User: The target is a BON domain protein from Gimesia. Its sequence: MKLQGEVKTELFTSPDNQLIAQVKRVLRSSGYAPLAKVRVMAVQGEVCLEGEVPTYFMKQLAQTHVLPIKGVRRLNNELNVDRQFHHLK
The starting binder, a minibinder: SPEERARVIRNNLRALHALQRRRERALAEASGSETREEVEERFDRKFIALREAFLAELAEVEQ

The two are predicted to dock like this:
Amino acid sequence: MKLQGEVKTELFTSPDNQLIAQVKRVLRSSGYAPLAKVRVMAVQGEVCLEGEVPTYFMKQLAQTHVLPIKGVRRLNNELNVDRQFHHLK
Amino acid sequence: SPEERARVIRNNLRALHALQRRRERALAEASGSETREEVEERFDRKFIALREAFLAELAEVEQ
Repeated sequence: MKLQGEVKTELFTSPDNQLIAQVKRVLRSSGYAPLAKVRVMAVQGEVCLEGEVPTYFMKQLAQTHVLPIKGVRRLNNELNVDRQFHHLK
Repeated sequence: SPEERARVIRNNLRALHALQRRRERALAEASGSETREEVEERFDRKFIALREAFLAELAEVEQ
């Protein structure tokens, strides 16, 4: 029973899960497919981005879009730049 | 201040898009003396430097 009091409301999640969802929405709205697939973690306002992107532009763009999101206190940008990532598709 | 932070972030976004456009032009023109790989490496360094400048500027405007 890990659904104790903080998640009794089915329409609302914990602040960390709400932040994860908001970060994912912002990255999806960027229009770059690799950013829509980025893995997002959040604990008490500390956000971590993990995954692959094909360019430093996308890595830095993700950082610049996520930093102004309300609730982000610290951002660890762990995205890996792999130019050949697109070539495997 | 919040206003200064927002300006720094906005300016960085603008700079990122400008640098990306310059990279795309350079890649489209790559031939002869500079390969596409050399262009990519040159711009990788520019993006890294832009990130370093951005983070330093953010640190200055955050009390």
No laboratory assay stands behind any of this; the structures and every effect on binding are model predictions. How does phenylalanine in place of Leu16, glutamine in place of Arg23 and glutamate in place of Arg51 look for binding?

Reply: Poor; predicted binding deteriorates badly, and the parent sequence stays. In the parent, Leu16 on helix 1 packs against target Phe57 and Gln60, Arg51 on helix 2 packs on Gln60, and Arg23 sits near target Arg83, a like charge. Removing that repulsion doesn't rescue the variant. The model gives no trustworthy pose for it, so its new contacts are unknown. One possible reason is that the bulkier phenylalanine fits poorly where leucine was.

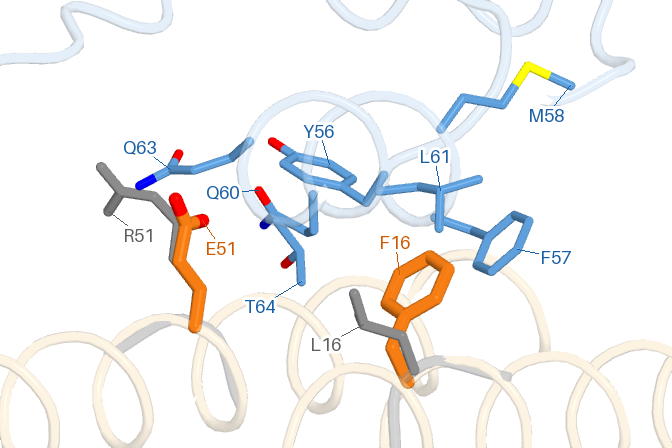
Phenylalanine in place of Leu16 and glutamate in place of Arg51, laid onto the parent's pose near target Phe57 and Gln60; old side chains are gray, new ones orange and target residues blue. In every panel, a dashed line is a polar contact in that particular model; a bond that most other predictions lack is treated as absent in the text.

User: How does tryptophan in place of Gln20, with valine in place of Ile48, change affinity for the target?

Reply: Probably lowers it, and by a lot in the model, so neither change is kept. Gln20, on helix 1, packs on target Phe57; Trp20 does too, and adds target Thr55. On helix 2, Val48 still packs on target Tyr56, as Ile48 did. Nothing in these contacts accounts for the large drop. A broader contact is evidently no guarantee of a better prediction.

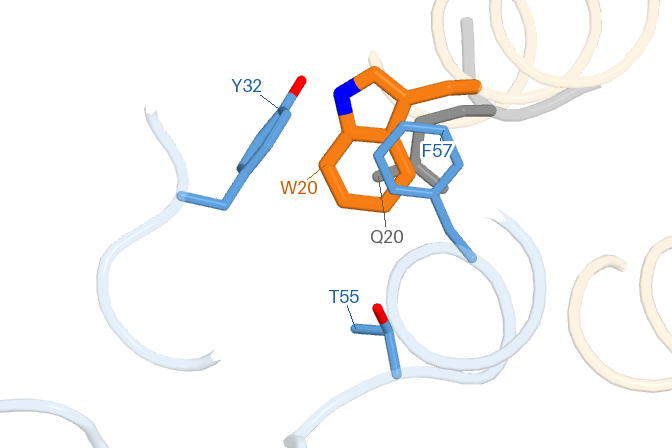
Tryptophan in place of Gln20, beside target Thr55 and Phe57.

User: Where does the variant with phenylalanine in place of Leu16, leucine in place of Phe47 and isoleucine in place of Arg51 stand relative to the parent sequence in terms of binding the target?

Reply: Far behind it, by prediction; the parent sequence is unchanged. Phe47 is a helix 2 residue that packs on target Tyr56 and Phe57, close to where Leu16 and Arg51 meet Gln60. The variant's pose is too uncertain to read. Leucine is nonpolar like phenylalanine but lacks its aromatic ring, which may matter beside two aromatic target residues. With three changes together, the blame can't be assigned.

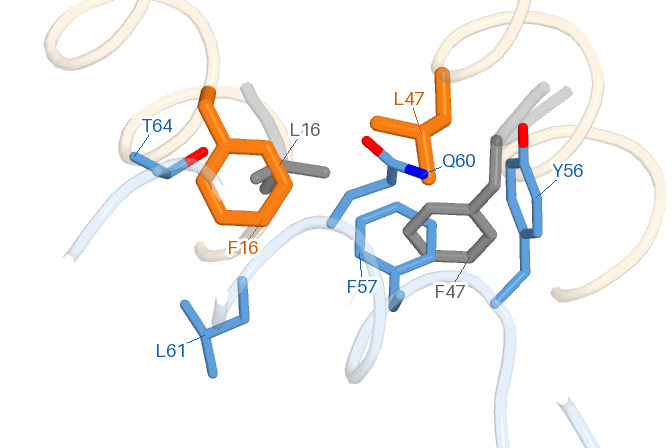
Phenylalanine in place of Leu16 and leucine in place of Phe47, near target Tyr56, Phe57 and Gln60.

User: Compare the variant carrying lysine in place of Glu40, methionine in place of Phe47 and methionine in place of Arg51 with the parent sequence: which is expected to bind more tightly?

Reply: The parent sequence, by a wide predicted margin, so it carries on. Its Glu40, on helix 2, forms a salt bridge with target Arg83. Lysine reverses that charge, so repulsion from Arg83 is a likely part of the problem. The variant also gives up the aromatic ring of Phe47 and the charge of Arg51. Its modelled pose isn't reliable enough to show what the new side chains touch.

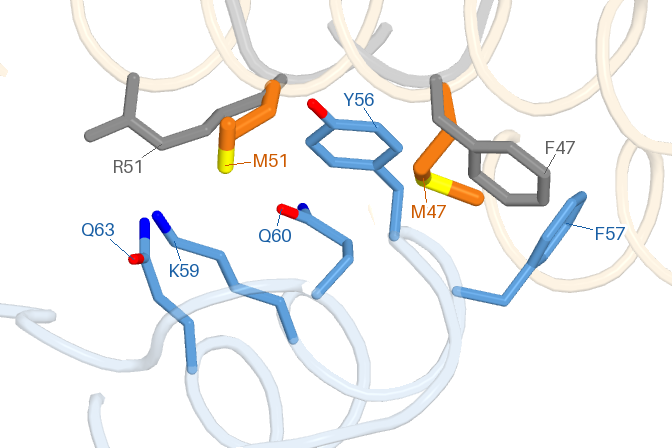
Methionine in place of Phe47 and of Arg51, near target Tyr56, Phe57 and Gln60.

User: How does phenylalanine in place of His17, methionine in place of Gln20 and glutamate in place of Phe47 look for binding?

Reply: Poor; binding is predicted to fall sharply, and all three changes are dropped. His17, Gln20 and Phe47 all pack on target Phe57 in the parent, the first two from helix 1 and the third from helix 2. No dependable pose exists for the variant. Glutamate is the most drastic swap: it probably puts a charge where a nonpolar ring met target Tyr56 and Phe57.

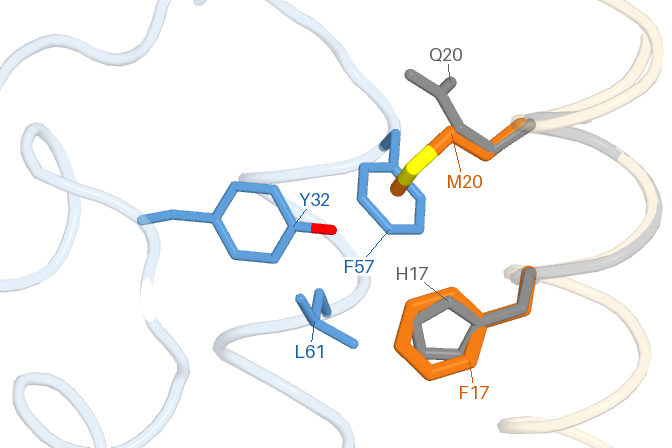
Phenylalanine in place of His17 and methionine in place of Gln20, laid onto the parent's pose near target Phe57.

User: How does aspartate in place of His17, with phenylalanine in place of Gln20, change affinity for the target?

Reply: Probably lowers it, with a large predicted loss; the parent sequence remains the same. Both positions lie on helix 1 and pack on target Phe57 in the parent. Aspartate is smaller than histidine and negatively charged, so it is likely a weaker partner for that aromatic ring. Phe20 might be expected to compensate, but the prediction shows no sign of it, and the pose is too unsure to say why.

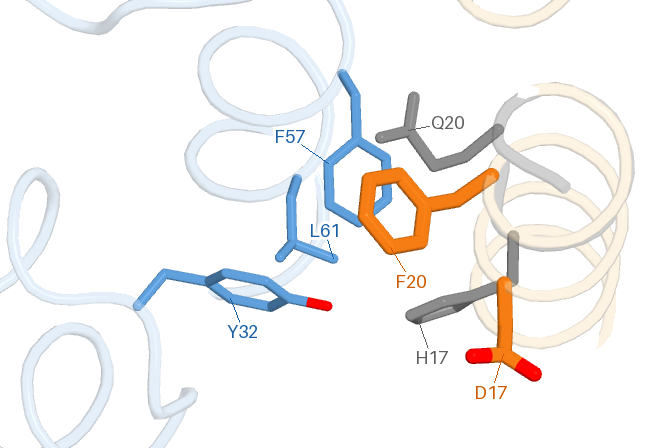
Phenylalanine in place of Gln20 and aspartate in place of His17, near target Phe57.

User: Where does the variant with asparagine in place of Gln20 and phenylalanine in place of Leu58 stand relative to the parent sequence in terms of binding the target?

Reply: Ahead of it, by a plain predicted margin. Both changes are carried forward, and this variant becomes the parent sequence. Asn20 keeps the packing on target Phe57. Near the end of helix 2, Leu58 made only marginal contact with target Leu67, whereas Phe58 packs on Leu67 and Pro68. The larger nonpolar ring probably helps there, though the two changes aren't tested apart. Nearby, Arg5 moves its hydrogen bond from the backbone of Leu67 to that of Pro68.

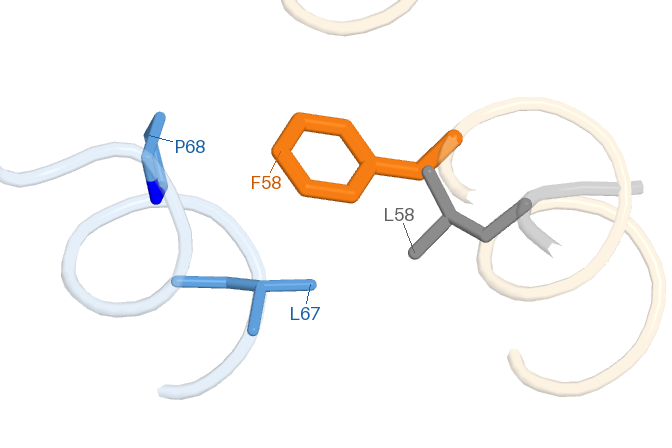
Phenylalanine in place of Leu58, against target Leu67 and Pro68.

User: Compare the variant carrying isoleucine in place of Asn20, alanine in place of Arg36 and leucine in place of Phe58 with the parent sequence: which is expected to bind more tightly?

Reply: The parent sequence, and the predicted gap is large. Ile20 still packs on target Phe57, and position 36, on helix 2, has no steady target contact either way. Leu58 slips back to a marginal touch on target Leu67, losing Pro68. Arg51 also comes close to target Lys59, a like charge. The lost packing at 58 is a plausible contributor, but it is not isolated. Asn20, Arg36 and Phe58 stay.

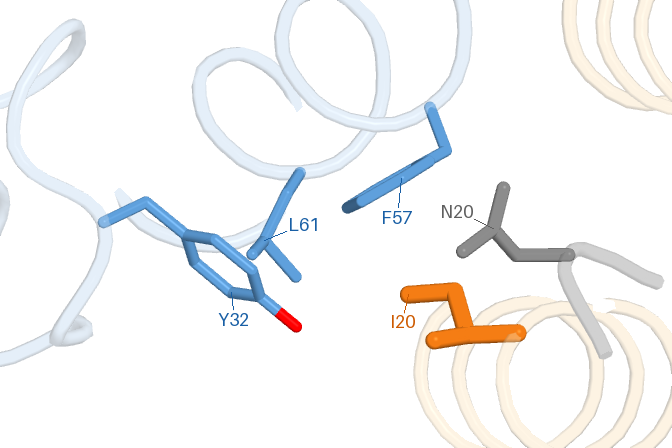
Isoleucine in place of Asn20, near target Phe57.

User: How does glutamate in place of Asp44, glutamate in place of Ile48 and leucine in place of Phe58 look for binding?

Reply: Poor; predicted binding deteriorates, though less drastically than in the previous variant. Glu44, on helix 2, keeps Asp44's packing on target Tyr56 and salt bridge with target Arg83, and adds a hydrogen bond to Tyr56. Ile48 packed on Tyr56, but Glu48 only grazes it and Gln60. Leu58 again loses most of its packing. Swapping nonpolar surface for charge at 48 probably costs more than the extra hydrogen bond returns. The parent sequence stays.

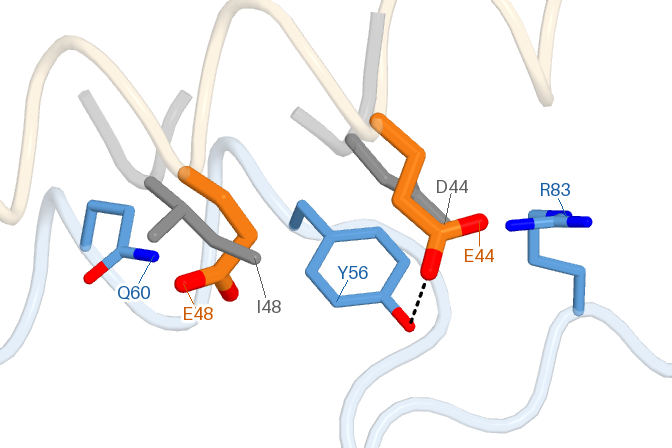
Glutamate in place of Asp44 and of Ile48, near target Tyr56, Gln60 and Arg83.

User: How does methionine in place of Leu16, glutamate in place of Asp44 and threonine in place of Phe47 change affinity for the target?

Reply: Probably lowers it, by a large amount in the model, so nothing is adopted. In the current parent, Leu16 packs on target Phe57, Gln60 and Leu61, while Phe47 packs on Tyr56, Phe57 and Gln60. The variant has no pose worth interpreting. Threonine is much smaller than phenylalanine and more polar, so a loss of nonpolar packing at 47 is a reasonable suspicion, not a demonstrated cause.

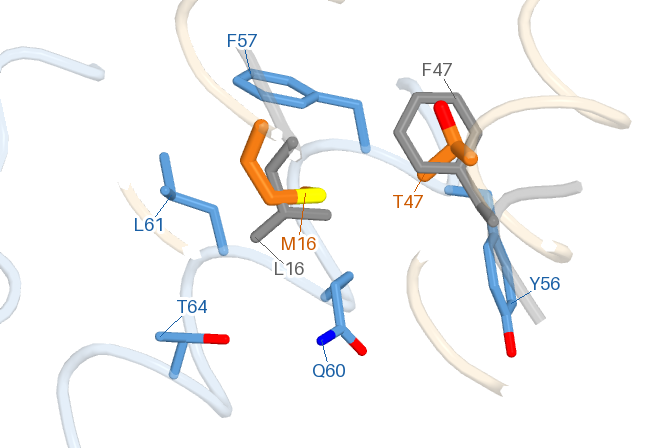
Methionine in place of Leu16 and threonine in place of Phe47, near target Tyr56, Phe57, Gln60 and Leu61.

User: Where does the variant with alanine in place of Glu4, glycine in place of Asn11 and asparagine in place of Arg51 stand relative to the parent sequence in terms of binding the target?

Reply: Ahead of it, by a plain margin in the prediction. All three changes are kept, giving a new parent sequence. Positions 4 and 11, on helix 1, have no steady target contact before or after. At 51, arginine packed on target Gln60; asparagine still does, and also hydrogen-bonds to target Gln63. That polar match may help, but the changes came together. Elsewhere, Phe47's backbone gains a hydrogen bond to Gln60, His17 reaches Leu61, and Arg5 returns to the backbone of Leu67.

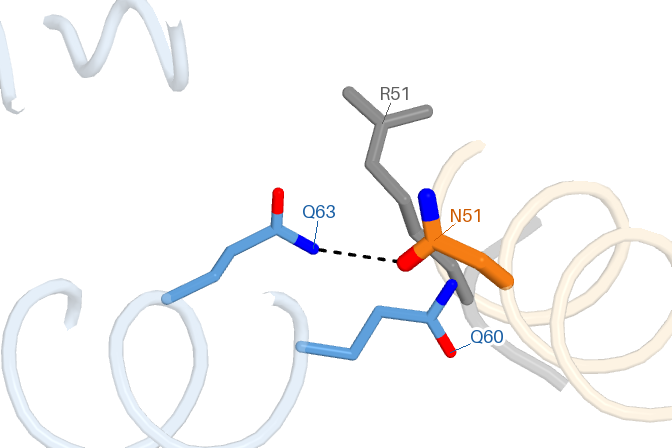
Asparagine in place of Arg51, beside target Gln60 and Gln63.

User: Compare the variant carrying tryptophan in place of Ile9, threonine in place of Leu16 and glutamine in place of Leu55 with the parent sequence: which is expected to bind more tightly?

Reply: The parent sequence, by a large predicted margin. On helix 1, Ile9 packs on target Leu67 and Pro68; Trp9 keeps Pro68 and hydrogen-bonds to the backbone of Thr64, but loses Leu67. Thr16 keeps Phe57 and loses Gln60. Gln55, on helix 2, makes only slight contacts, much like Leu55. The hydrogen bonds from Arg5 and from Phe47's backbone vanish too. Threonine's smaller nonpolar surface is one likely weakness. The parent stays.

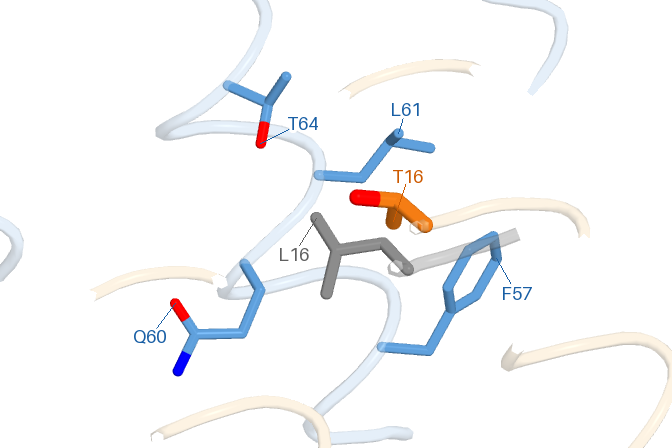
Threonine in place of Leu16, near target Phe57 and Gln60.

User: How does tyrosine in place of Phe54, with methionine in place of Phe58, look for binding?

Reply: Poor; binding is predicted to weaken, plainly but not drastically, and the parent sequence is retained. Both positions are on helix 2. Tyr54 still packs on target Leu67 and adds Thr64, and Met58 still packs on Leu67. Contacts by Asn12 and Leu13 even increase, while Phe47's backbone loses its hydrogen bond to Gln60. The contacts give no clear explanation for the decline.

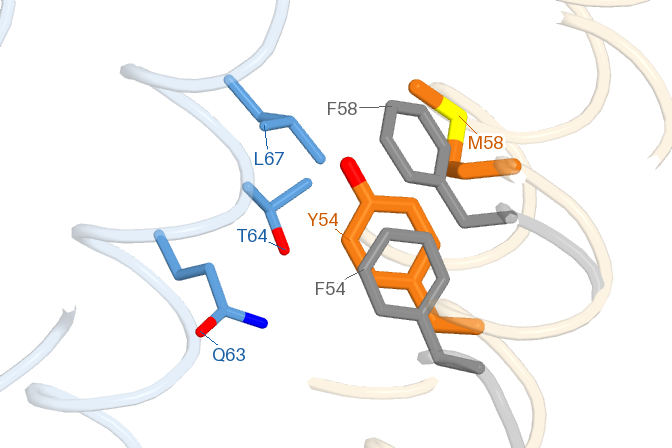
Tyrosine in place of Phe54 and methionine in place of Phe58, near target Thr64 and Leu67.

User: How does phenylalanine in place of Asn20, with threonine in place of Phe47, change affinity for the target?

Reply: Probably lowers it, and the predicted loss is large; neither change is kept. Phe20 packs on target Phe57, just as Asn20 did. Thr47 holds on to Tyr56 but loses both its packing on Phe57 and the backbone hydrogen bond to Gln60. The smaller, more polar side chain at 47 is a likely contributor. A new hydrogen bond from Asn51 to Gln60 doesn't make up the difference.

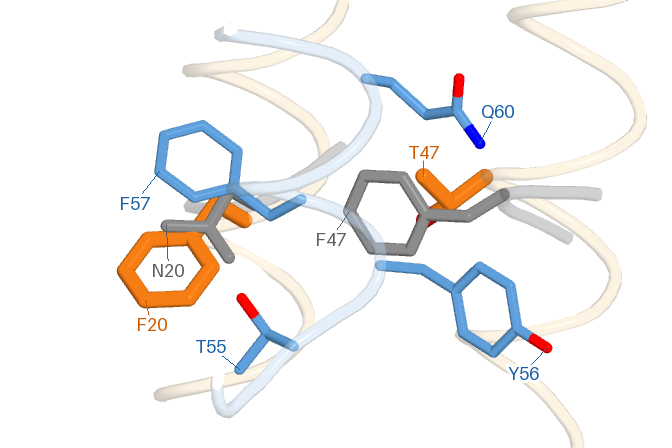
Threonine in place of Phe47 and phenylalanine in place of Asn20, near target Tyr56, Phe57 and Gln60.

User: Where does the variant with glutamine in place of Arg5 and arginine in place of Asn20 stand relative to the parent sequence in terms of binding the target?

Reply: About level with it, by prediction, so the parent sequence is left as it is. Gln5, on helix 1, loses Arg5's hydrogen bond to the backbone of target Leu67 and finds no steady contact instead. Arg20 still packs on target Phe57. Ile9 gains Thr64, while His17 loses Leu61. Those small shifts may roughly cancel, which suggests that the bond from Arg5 isn't essential.

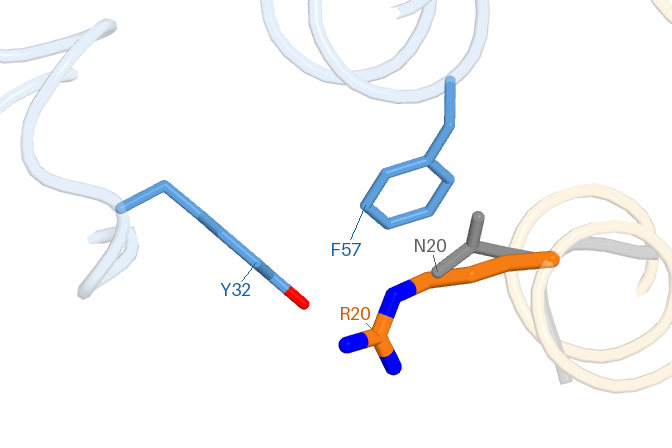
Arginine in place of Asn20, beside target Phe57.

User: Compare the variant carrying isoleucine in place of Arg5 and asparagine in place of Asp44 with the parent sequence: which is expected to bind more tightly?

Reply: Neither; they look about equivalent in the model, and the parent sequence is kept. Ile5 loses the hydrogen bond to Leu67's backbone. Asn44 still packs on target Tyr56 but, being uncharged, can't keep the salt bridge with Arg83. Ile9 and Asn12 gain packing on Thr64, and Leu13 gains His65, which may offset the losses.

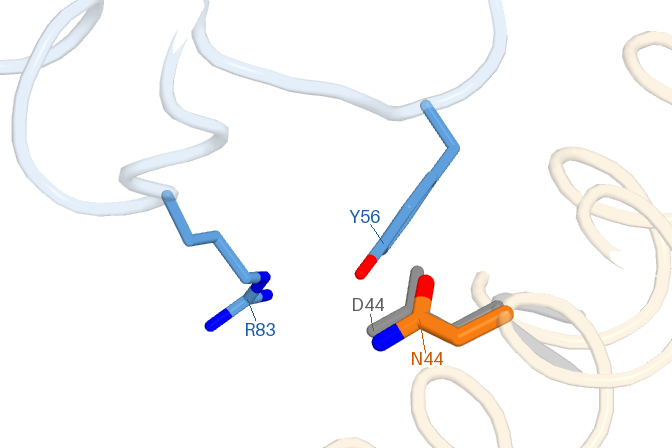
Asparagine in place of Asp44, near target Tyr56 and Arg83.

User: How does asparagine in place of Leu16, serine in place of Glu37 and proline in place of Glu40 look for binding?

Reply: Poor; predicted binding drops steeply, and the parent sequence stands. Asn16 keeps target Phe57 but loses Gln60. On helix 2, Ser37 gives up Glu37's salt bridge with target Arg83, and Pro40 barely reaches Arg83, where Glu40 packed. Losing two negative charges near a positive residue is a likely part of the cost, though the polar swap at 16 can't be separated from it.

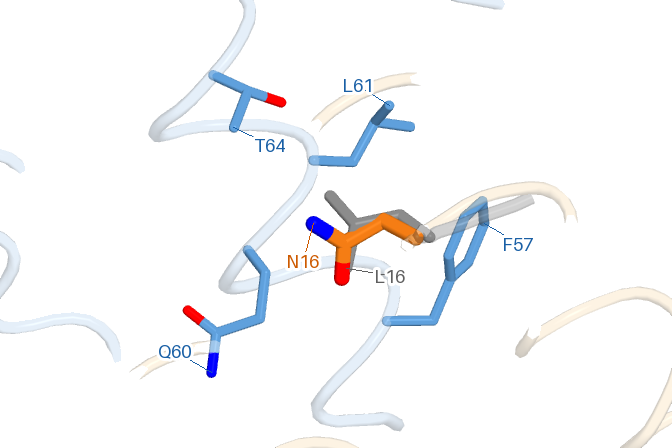
Asparagine in place of Leu16, near target Phe57 and Gln60.

User: How does tryptophan in place of Phe47, with phenylalanine in place of Ile48, change affinity for the target?

Reply: Probably leaves it about unchanged, so the parent sequence carries on. Trp47 retains the packing on target Tyr56 and Phe57, along with the backbone hydrogen bond to Gln60. Phe48 still packs on Tyr56. Both replacements are large and nonpolar, which probably explains why they are tolerated. Small gains by Ile9, Asn12 and Leu16 bring no predicted advantage.

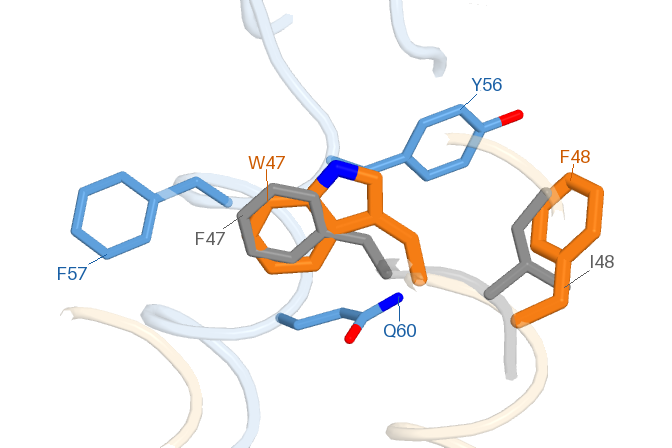
Tryptophan in place of Phe47 and phenylalanine in place of Ile48, near target Tyr56, Phe57 and Gln60.

User: Where does the variant with alanine in place of Arg5, tryptophan in place of Ile48 and methionine in place of Asn51 stand relative to the parent sequence in terms of binding the target?

Reply: Behind it, by a plain predicted margin, and none of the changes is adopted. Ala5 loses the hydrogen bond to Leu67's backbone. Trp48 loses its packing on target Tyr56 and only brushes Gln60. Met51 packs on Gln60 and Gln63 but can't replace Asn51's side-chain hydrogen bond to Gln63. The losses at 48 and 51 are the likelier causes, since two variants without Arg5's bond held level.

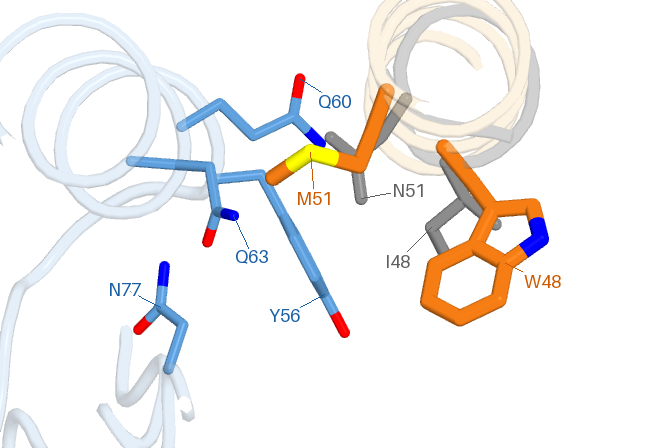
Methionine in place of Asn51 and tryptophan in place of Ile48, near target Tyr56, Gln60 and Gln63.

User: Which sequence is the overall best, and how does it differ from the starting binder?

Reply: The best is the parent sequence left standing, with Ala4, Gly11, Asn20, Asn51 and Phe58. It is predicted to bind far better than the starting binder, and its modelled interface is confident. Final sequence: SPEARARVIRGNLRALHALNRRRERALAEASGSETREEVEERFDRKFIALNEAFLAEFAEVEQ

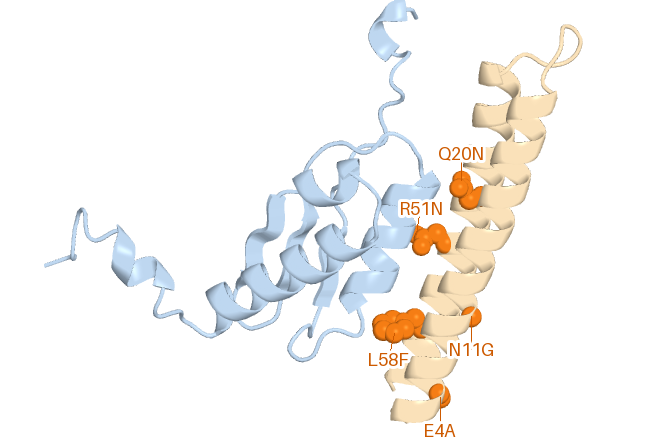
The whole final complex, with the target pale blue, the binder pale orange and the side chains that differ from the start shown as orange spheres.

User: What does this target want from a binder?

Reply: The predictions favor a nonpolar center with polar, charge-matched edges. Leu16 and Phe47 face target Phe57 and its neighbors. Every replacement tried at 16 fell in a much weaker variant, and at 47 only tryptophan held level, so keep leucine at 16 and a large aromatic at 47. At 48, isoleucine or phenylalanine suits Tyr56; glutamate and tryptophan lost that packing.

Toward Leu67 and Pro68, phenylalanine at 58 looks best; variants with leucine or methionine there fell behind. Ile9 and Phe54 also pack in this area, and the one variant tested at each was weaker.

At 20, asparagine, glutamine or arginine appears safer than a large nonpolar side chain, even though such side chains can still reach Phe57. At 51, asparagine suits Gln60 and Gln63. Near Arg83, keep the negative charges at 37 and 40 and avoid a positive one; Asp44 seems less critical, since asparagine there held level. Arg5's hydrogen bond looks dispensable.

Most of these changes were tested in combination, so these are leanings rather than proofs. Contact counts alone are also a poor guide: several variants kept or gained contacts and were still predicted to bind less well.